# Fitting an antibody to a charged, partly greasy face of eS24

This site on the small ribosomal subunit protein eS24, from an unclassified Candidatus Bathyarchaeota archaeon, posed a mixed chemical problem. Acidic and basic side chains lay among hydrophobic ones, across a helix and its neighbouring loops and strands. A binder had to cover the greasy parts while replacing the water it stripped from the polar ones.

Target sequence: MDIEVLEEFYNPLLERREVRFQVKHPGSATPERFKVRQALREVFNVDLDRLFILRLVTKTGMNVSEGICHIYENPENVKYLVPRHIYVKNLPPEERAKLKEAR

Starting antibody Fv: VH: EVQLVQSGAEVKKPGESLRISCKGSGYTSTIALIEWVRQMPGKGLEWMGDISLSSSVINYSPSFQGHVTISADKSISTAYLQWSSLKASDTAMYYCARFEVYGDTLNGYWGQGTLVTVSS VL: DIVMTQTPLSLPVTPGEPASISCKSSQSLLLSDVGINLLTWYLQKPGQSPQLLIYWASNRASGVPDRFSGSGSGTDFTLKISRVEAEDVGVYYCQNLLRKPLTFGQGTKLEIK

The two are predicted to dock like this:
Amino acid sequence: MDIEVLEEFYNPLLERREVRFQVKHPGSATPERFKVRQALREVFNVDLDRLFILRLVTKTGMNVSEGICHIYENPENVKYLVPRHIYVKNLPPEERAKLKEAR
Amino acid sequence: EVQLVQSGAEVKKPGESLRISCKGSGYTSTIALIEWVRQMPGKGLEWMGDISLSSSVINYSPSFQGHVTISADKSISTAYLQWSSLKASDTAMYYCARFEVYGDTLNGYWGQGTLVTVSS
Amino acid sequence: DIVMTQTPLSLPVTPGEPASISCKSSQSLLLSDVGINLLTWYLQKPGQSPQLLIYWASNRASGVPDRFSGSGSGTDFTLKISRVEAEDVGVYYCQNLLRKPLTFGQGTKLEIK
Repeated sequence: MDIEVLEEFYNPLLERREVRFQVKHPGSATPERFKVRQALREVFNVDLDRLFILRLVTKTGMNVSEGICHIYENPENVKYLVPRHIYVKNLPPEERAKLKEAR
Repeated sequence: EVQLVQSGAEVKKPGESLRISCKGSGYTSTIALIEWVRQMPGKGLEWMGDISLSSSVINYSPSFQGHVTISADKSISTAYLQWSSLKASDTAMYYCARFEVYGDTLNGYWGQGTLVTVSS
Repeated sequence: DIVMTQTPLSLPVTPGEPASISCKSSQSLLLSDVGINLLTWYLQKPGQSPQLLIYWASNRASGVPDRFSGSGSGTDFTLKISRVEAEDVGVYYCQNLLRKPLTFGQGTKLEIK
């Protein structure tokens, strides 16, 4: 697969890079989110716990997906700055239940 | 099949320059992050740093920052490790490595190593 | 920097007996949003490059015999060999894959008595 960065914006208030990107995946089905996250980590050469995919949508019949990811300056604050629905979506069921109770 | 092929062994004198290479092949993707690892004689593995072949972004271990230069030529899928002035303490085996995630699986690929000997 | 501490550093074993190696990290290696521990184990046989044994703390790499198993989470990890064979001789390393620098443990040299 190939990654193309389409736009990048630095948000100084949230101390994060906001990236719109495109994935070309000829001969492959919809790319797995974690594999795309790893590919983006390799493009930006950042630690995986600072990089989160917010959106990944595959164009039908194009073998092309578009997405948005955020890269945070400080990994220790990520759970406070990552949108709750993104963070929860990827948690194991036990951990998701714990967050649901805290709401 | 992913393969990492490193340049051959080197025998050098203190003060000489050297560049060693790691050429990758068999990738299913044009995106690659190449890791460099040192192993001094009789010692353990030390992570030196890495480079993105797609973006040329480099990270160094603090222990190696300013002591070596990592670079790449993505047109030939090759990463480099370079010294401007070798010291006897640079005598070691140097490995390159690549980790590749596919679904729930991690694959690890290691070069065969490049032995660098620096002696008077 | 995440410090990786292996114990023991030397492990003499009689063939057919079990072996256990501990790896402790100074910080959690859990990638909490996906629930995986970014810790790997390697074997470096004499004169060879390191080879991946266990990834994400507990998964055997392709071609690794089932006598090898990994366990643990967070900061405490263990590699076990249920029945040591002569071909298992070498140095075992754990490595942090969560945060750069991607530090290794000191290594555990496994030897046959």

Residues are numbered sequentially along each chain, not by an antibody scheme. The structures and the effects on binding are all predictions, presumably reasonable ones, and none was measured.

## Light-chain K100H

In the starting design, light-chain K100 in CDR-L3 hydrogen-bonded to target N45 and, through its backbone, to target D47, but its charge sat close to target R41. The swap was expected to help, and this mutant became the current lead. Histidine kept those bonds and added one to D47. Being mostly neutral, it probably also relieved the repulsion from R41.

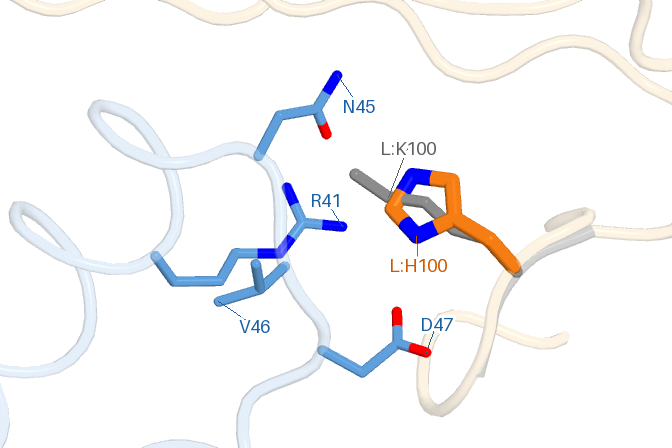
Light-chain K100H near target R41, N45 and D47, with the old side chain gray, the new one orange and target residues blue. In every panel, a dashed line is a polar contact in that particular model; only those that persist from model to model count as bonds in the text.

## Heavy-chain L33T and light-chain L38M

Heavy-chain L33 in CDR-H1 lay against target E42 and N45, while light-chain L38 in CDR-L1 grazed target L48. Together the swaps were expected to hurt. Threonine hydrogen-bonded to E42 but lost the leucine's packing, methionine settled against L48, and heavy-chain S54 met target V43. The new polar bonds may have repaid too little of the lost cover, though neither swap was tested alone.

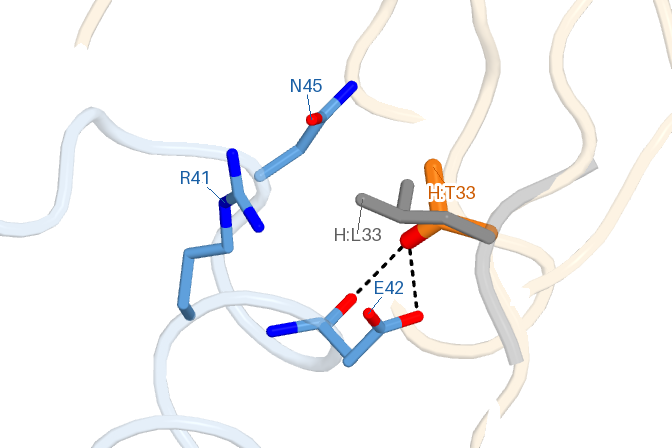
Heavy-chain L33T beside target R41, E42 and N45.

## Light-chain D33N

Light-chain D33 in CDR-L1 formed a salt bridge with target R37 and rested on target F52. This swap was expected to hurt badly, and no reliable binding pose emerged. Asparagine is nearly the same shape as aspartate, so the likely cause was the loss of negative charge beside the arginine.

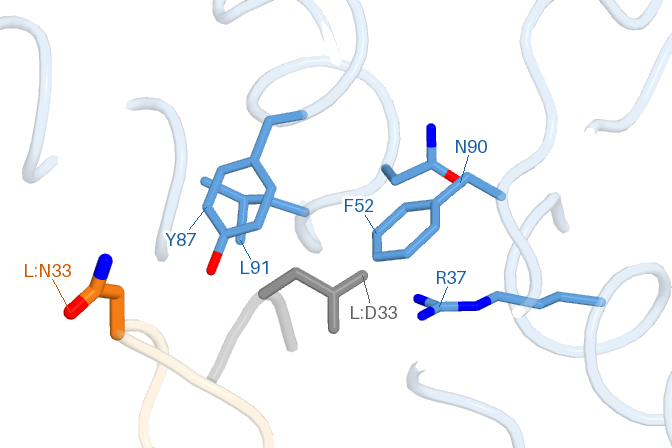
Light-chain D33N laid onto the earlier pose, near target R37 and F52.

## Heavy-chain I31G and light-chain H100K

Heavy-chain I31 in CDR-H1 nestled among target D2, I3, E42 and V43, and light-chain H100 bonded to target N45 and D47. The pair was expected to do serious harm, leaving the complex without a dependable model. Restoring lysine made this simply the starting design with I31G, so the lost pose pointed to the glycine. It probably emptied the space between the target's first strand and its helix.

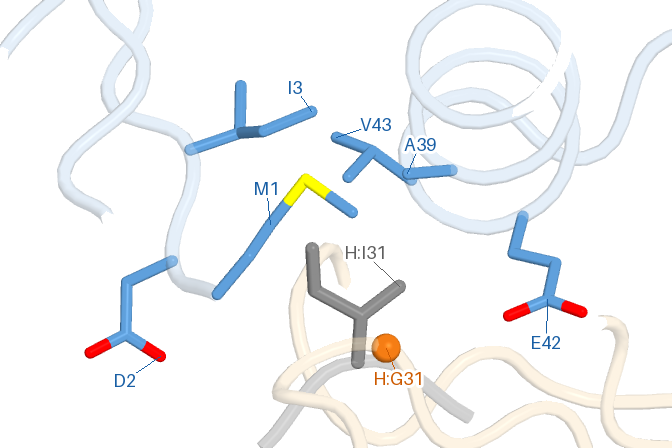
Heavy-chain I31G laid onto the earlier pose, among target D2, I3, E42 and V43.

## Heavy-chain G103T/T105S

In CDR-H3, heavy-chain G103 only brushed target K35, and heavy-chain T105 had no lasting target contact. These swaps were expected to help, and the mutant took over as the current lead, carrying light-chain H100 with it. Neither new residue engaged the target further, although heavy-chain T30 packed on target D2. The contacts did not explain the gain; a steadier loop was one possibility.

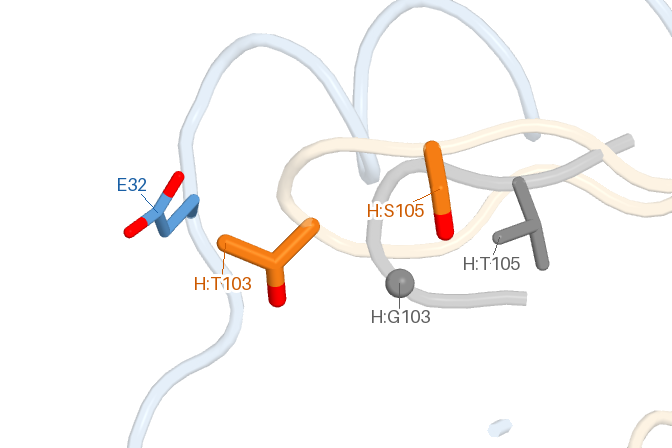
Heavy-chain G103T/T105S, shown with target E32.

## Heavy-chain L33M/T103A

Heavy-chain L33 covered target E42 and N45, and heavy-chain T103 skimmed target K35. Changing both was expected to hurt. Methionine and alanine touched the same residues as their predecessors, so no lost contact accounted for it. A floppier side chain at 33 or altered loop preferences at 103 could each have contributed.

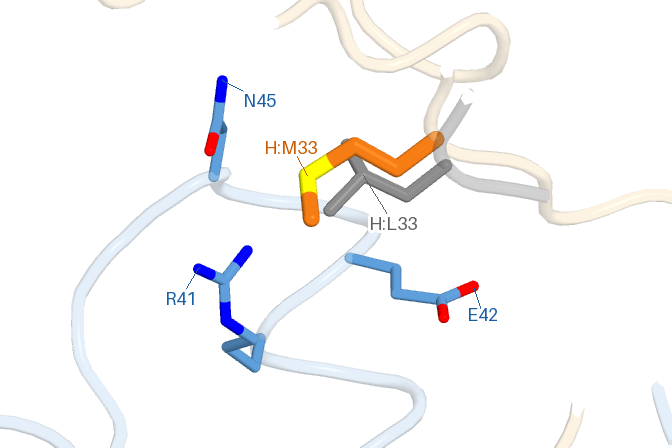
Heavy-chain L33M beside target R41, E42 and N45.

## Heavy-chain V57T

Heavy-chain V57 in CDR-H2 leaned on target N45 and hydrogen-bonded to it through the backbone. Predicted binding hardly moved, and the current lead stayed. Threonine preserved both interactions, presumably because it shares valine's branched shape and the bond needed no particular side chain.

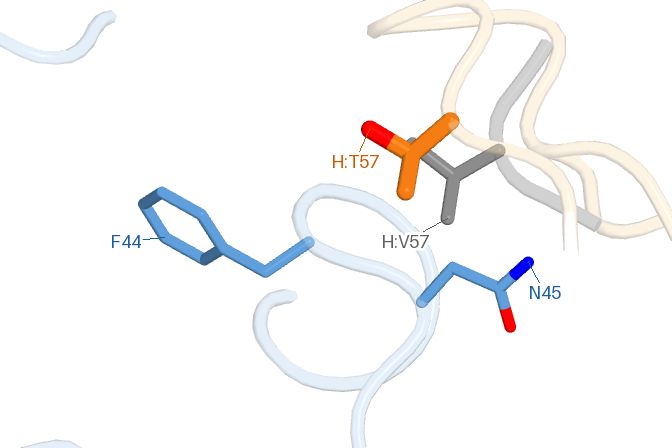
Heavy-chain V57T next to target F44 and N45.

## Heavy-chain I31G and light-chain H100E

Heavy-chain I31 filled its niche by target D2, I3, E42 and V43, while light-chain H100 bonded to target D47. This combination was expected to hurt severely and gave no trustworthy pose. Glutamate might have been repelled by D47, but I31G had already undone the pose once, so the glutamate's own effect could not be read.

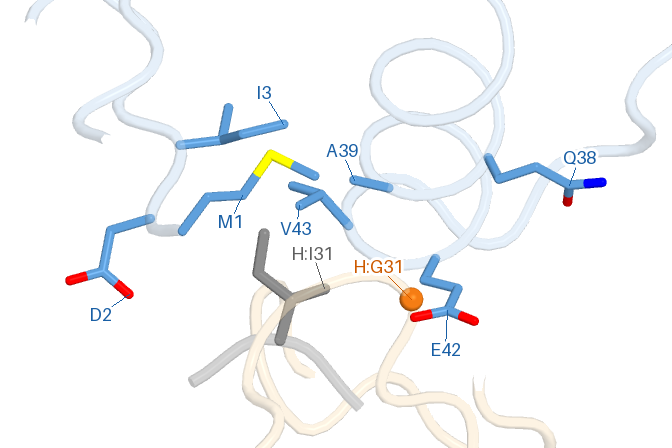
Heavy-chain I31G laid onto the earlier pose, with target D2, I3, A39, E42 and V43 around it.

## Heavy-chain I51Y

Heavy-chain I51 in CDR-H2 made only glancing contact with target N45. The swap was expected to make little difference and was not kept. Tyrosine stayed just as marginal, suggesting that this side chain contributed little to the interface. Elsewhere, light-chain L31 picked up target R37 and heavy-chain T30 lost its packing on target D2.

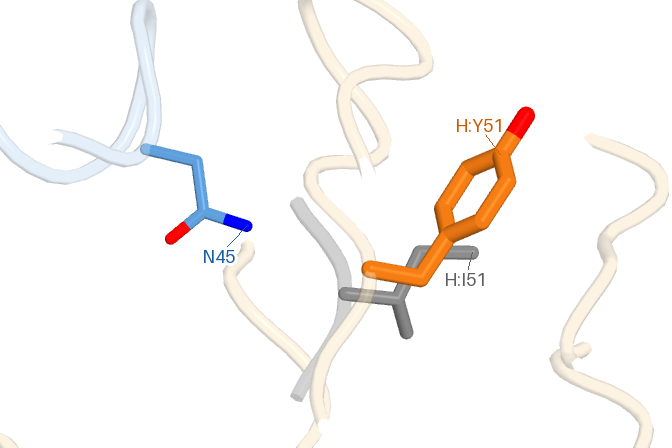
Heavy-chain I51Y near target N45.

## Light-chain L31S/G35L

In CDR-L1, light-chain L31 packed against target F34, L48 and D49, whereas light-chain G35 had no consistent partner. A large loss of binding was expected from this mutant. Serine made no stable contact, and the new leucine reached target L99 instead. That outlying contact may have been a poor trade for the hydrophobic patch, or replacing glycine may have strained the loop.

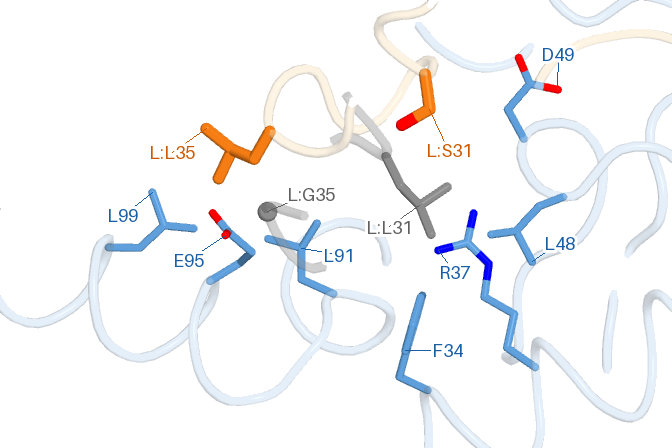
Light-chain L31S/G35L with target F34, L48, D49 and L99.

## Heavy-chain T103N and light-chain L38W

Heavy-chain T103 lay just within reach of target K35, and light-chain L38 now rested on target L48. The pair was expected neither to help nor to hurt, so the current lead stood. Asparagine remained peripheral and tryptophan still packed on L48. There seemed to be room for a large ring at 38, with no evident reward.

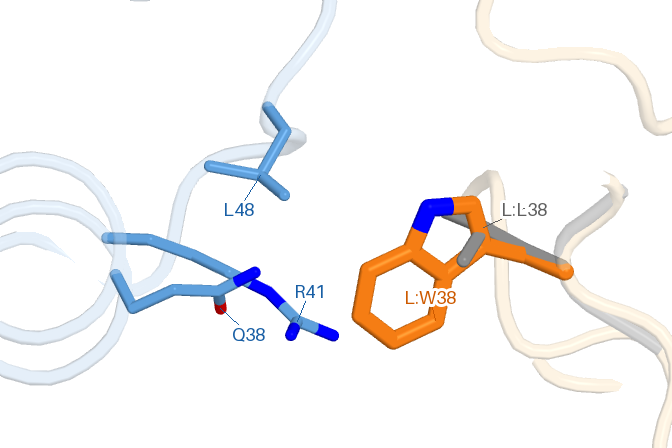
Light-chain L38W near target Q38, R41 and L48, with the old binder laid onto the new pose.

## Light-chain L98P

Light-chain L98 in CDR-L3 lay against target D49. Proline was expected to hurt greatly, and the mutant could not be placed on the target with confidence. Proline restricts the backbone and removes its amide hydrogen, so it may have distorted the stretch that presented light-chain R99 and H100 to target D49 and D47.

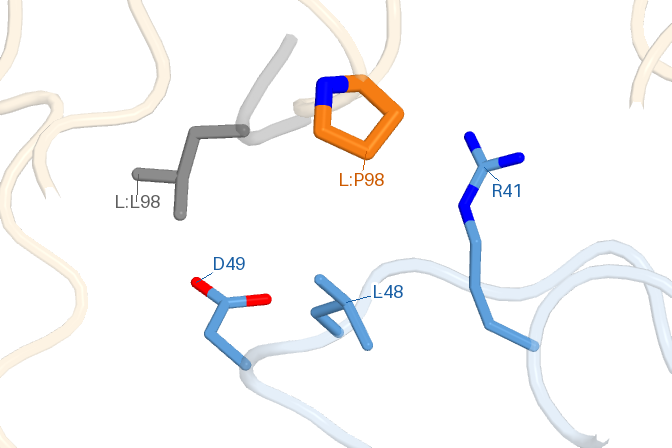
Light-chain L98P laid onto the earlier pose, near target R41, L48 and D49.

## Heavy-chain S52M/V101I

Heavy-chain S52 in CDR-H2 hydrogen-bonded to the backbone of target E42 and V43, and heavy-chain V101 in CDR-H3 packed on target Q38. The expected harm was large, with no convincing pose. Methionine lacks serine's hydroxyl and both swaps added bulk, so lost bonds or crowding were plausible, but this mutant could not apportion the blame.

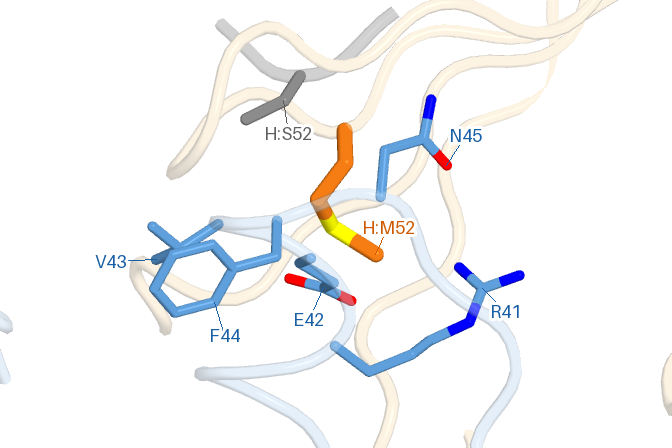
Heavy-chain S52M laid onto the earlier pose, against target E42, V43 and F44.

## Heavy-chain S52Q

Here heavy-chain S52, with its bonds to the target E42 and V43 backbone, was changed alone. Glutamine was expected to hurt sharply, and again the pose was unresolved. Since glutamine can donate hydrogen bonds, polarity was apparently not enough. The end of the target helix probably left room only for a short side chain, which would fit the methionine result too.

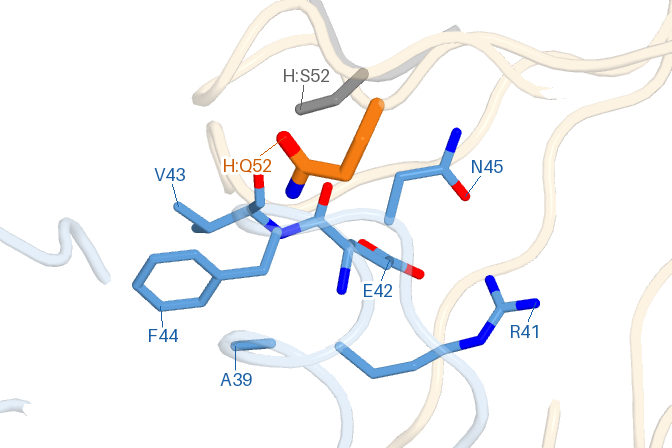
Heavy-chain S52Q laid onto the earlier pose, against target E42, V43 and N45.

## Light-chain V34D

Light-chain V34 in CDR-L1 sat on target F34. The swap was expected to leave binding about level and was not carried forward. Aspartate left F34, formed a salt bridge with target R84 and touched target L99, while light-chain S32 met target Y87. Meanwhile, light-chain D33 lost target R37 and F52, and heavy-chain T30 lost its packing on target D2. The loop seemed to have traded one arginine for another, so the R37 bridge could apparently be spared when a substitute formed.

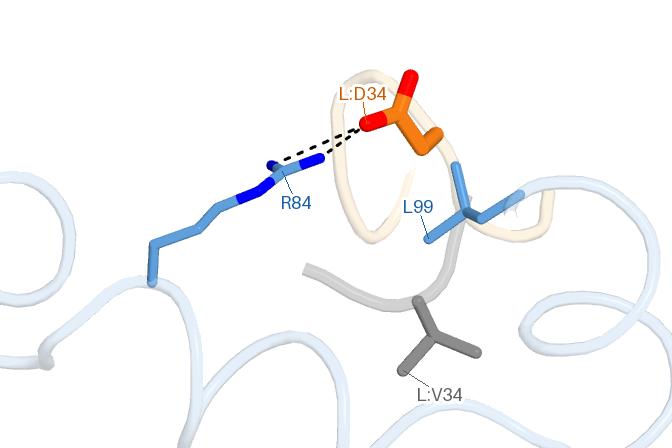
Light-chain V34D with target R84 and L99, the old binder laid onto the new pose.

## Heavy-chain D50H

Heavy-chain D50 in CDR-H2 hydrogen-bonded to target N45. Histidine was expected to be very damaging, and no credible pose was found. Its ring may have crowded the polar cluster around N45, and the swap also removed a negative charge near target R41.

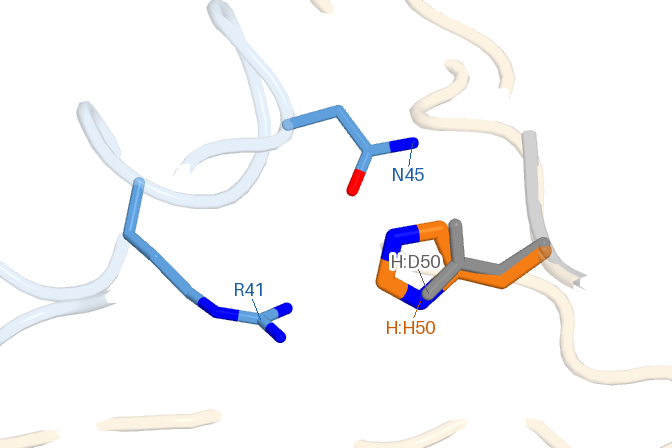
Heavy-chain D50H laid onto the earlier pose, near target R41 and N45.

## Light-chain L31I/R99K

Light-chain L31 spanned target F34, L48 and D49, while light-chain R99 packed on target D47 and formed a salt bridge with D49. These conservative swaps were expected to hurt. Isoleucine retained only L48, and lysine kept the bridge but lost D47. Hydrophobicity and charge were preserved, so shape probably mattered at one or both positions.

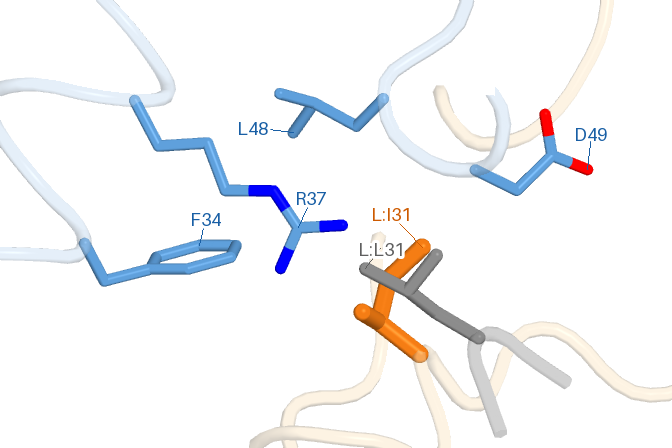
Light-chain L31I among target F34, R37, L48 and D49.

## The final design

The best design combined light-chain K100H with heavy-chain G103T/T105S. It was predicted to bind far better than the starting antibody, though its modelled interface was only moderately certain.

Final antibody Fv: VH: EVQLVQSGAEVKKPGESLRISCKGSGYTSTIALIEWVRQMPGKGLEWMGDISLSSSVINYSPSFQGHVTISADKSISTAYLQWSSLKASDTAMYYCARFEVYTDSLNGYWGQGTLVTVSS VL: DIVMTQTPLSLPVTPGEPASISCKSSQSLLLSDVGINLLTWYLQKPGQSPQLLIYWASNRASGVPDRFSGSGSGTDFTLKISRVEAEDVGVYYCQNLLRHPLTFGQGTKLEIK

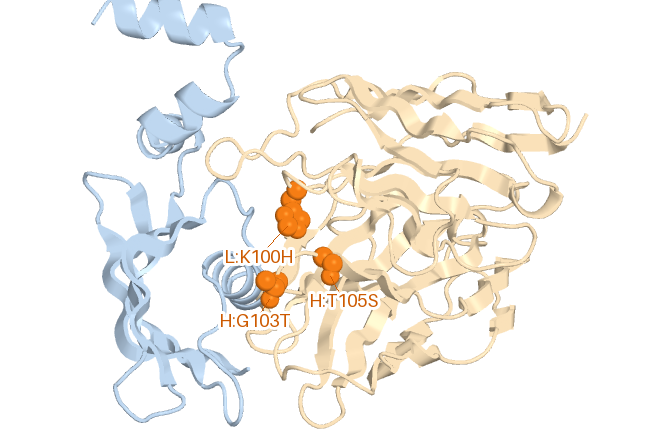
The final complex, with the target pale blue, the binder pale orange and the side chains changed from the start as orange spheres.

## What this target wants from a binder

The predictions favored a heavy chain fitted closely around target E42, V43 and N45. That meant a substantial hydrophobic side chain at heavy-chain 31, a small hydroxyl at 52 for the target backbone, and aspartate at 50 for N45. Leucine looked the safest choice at heavy-chain 33, although its replacements came only in pairs. Heavy-chain T103 and S105 were favored together, for reasons the contacts left unclear.

On the light chain, the predictions favored leucine at 31 over target F34 and L48, and an acidic residue at 33 facing target R37. The acidic target loop at D47 and D49 was best met by light-chain L98, R99 and H100, the histidine offering hydrogen bonds without a full positive charge beside target R41.

Heavy-chain 51 and 57 and light-chain 34 and 38 tolerated some change without predicted gain. The predictions argued against glycine at heavy-chain 31, long side chains at heavy-chain 52, histidine at heavy-chain 50, neutralizing light-chain D33 and proline at light-chain 98.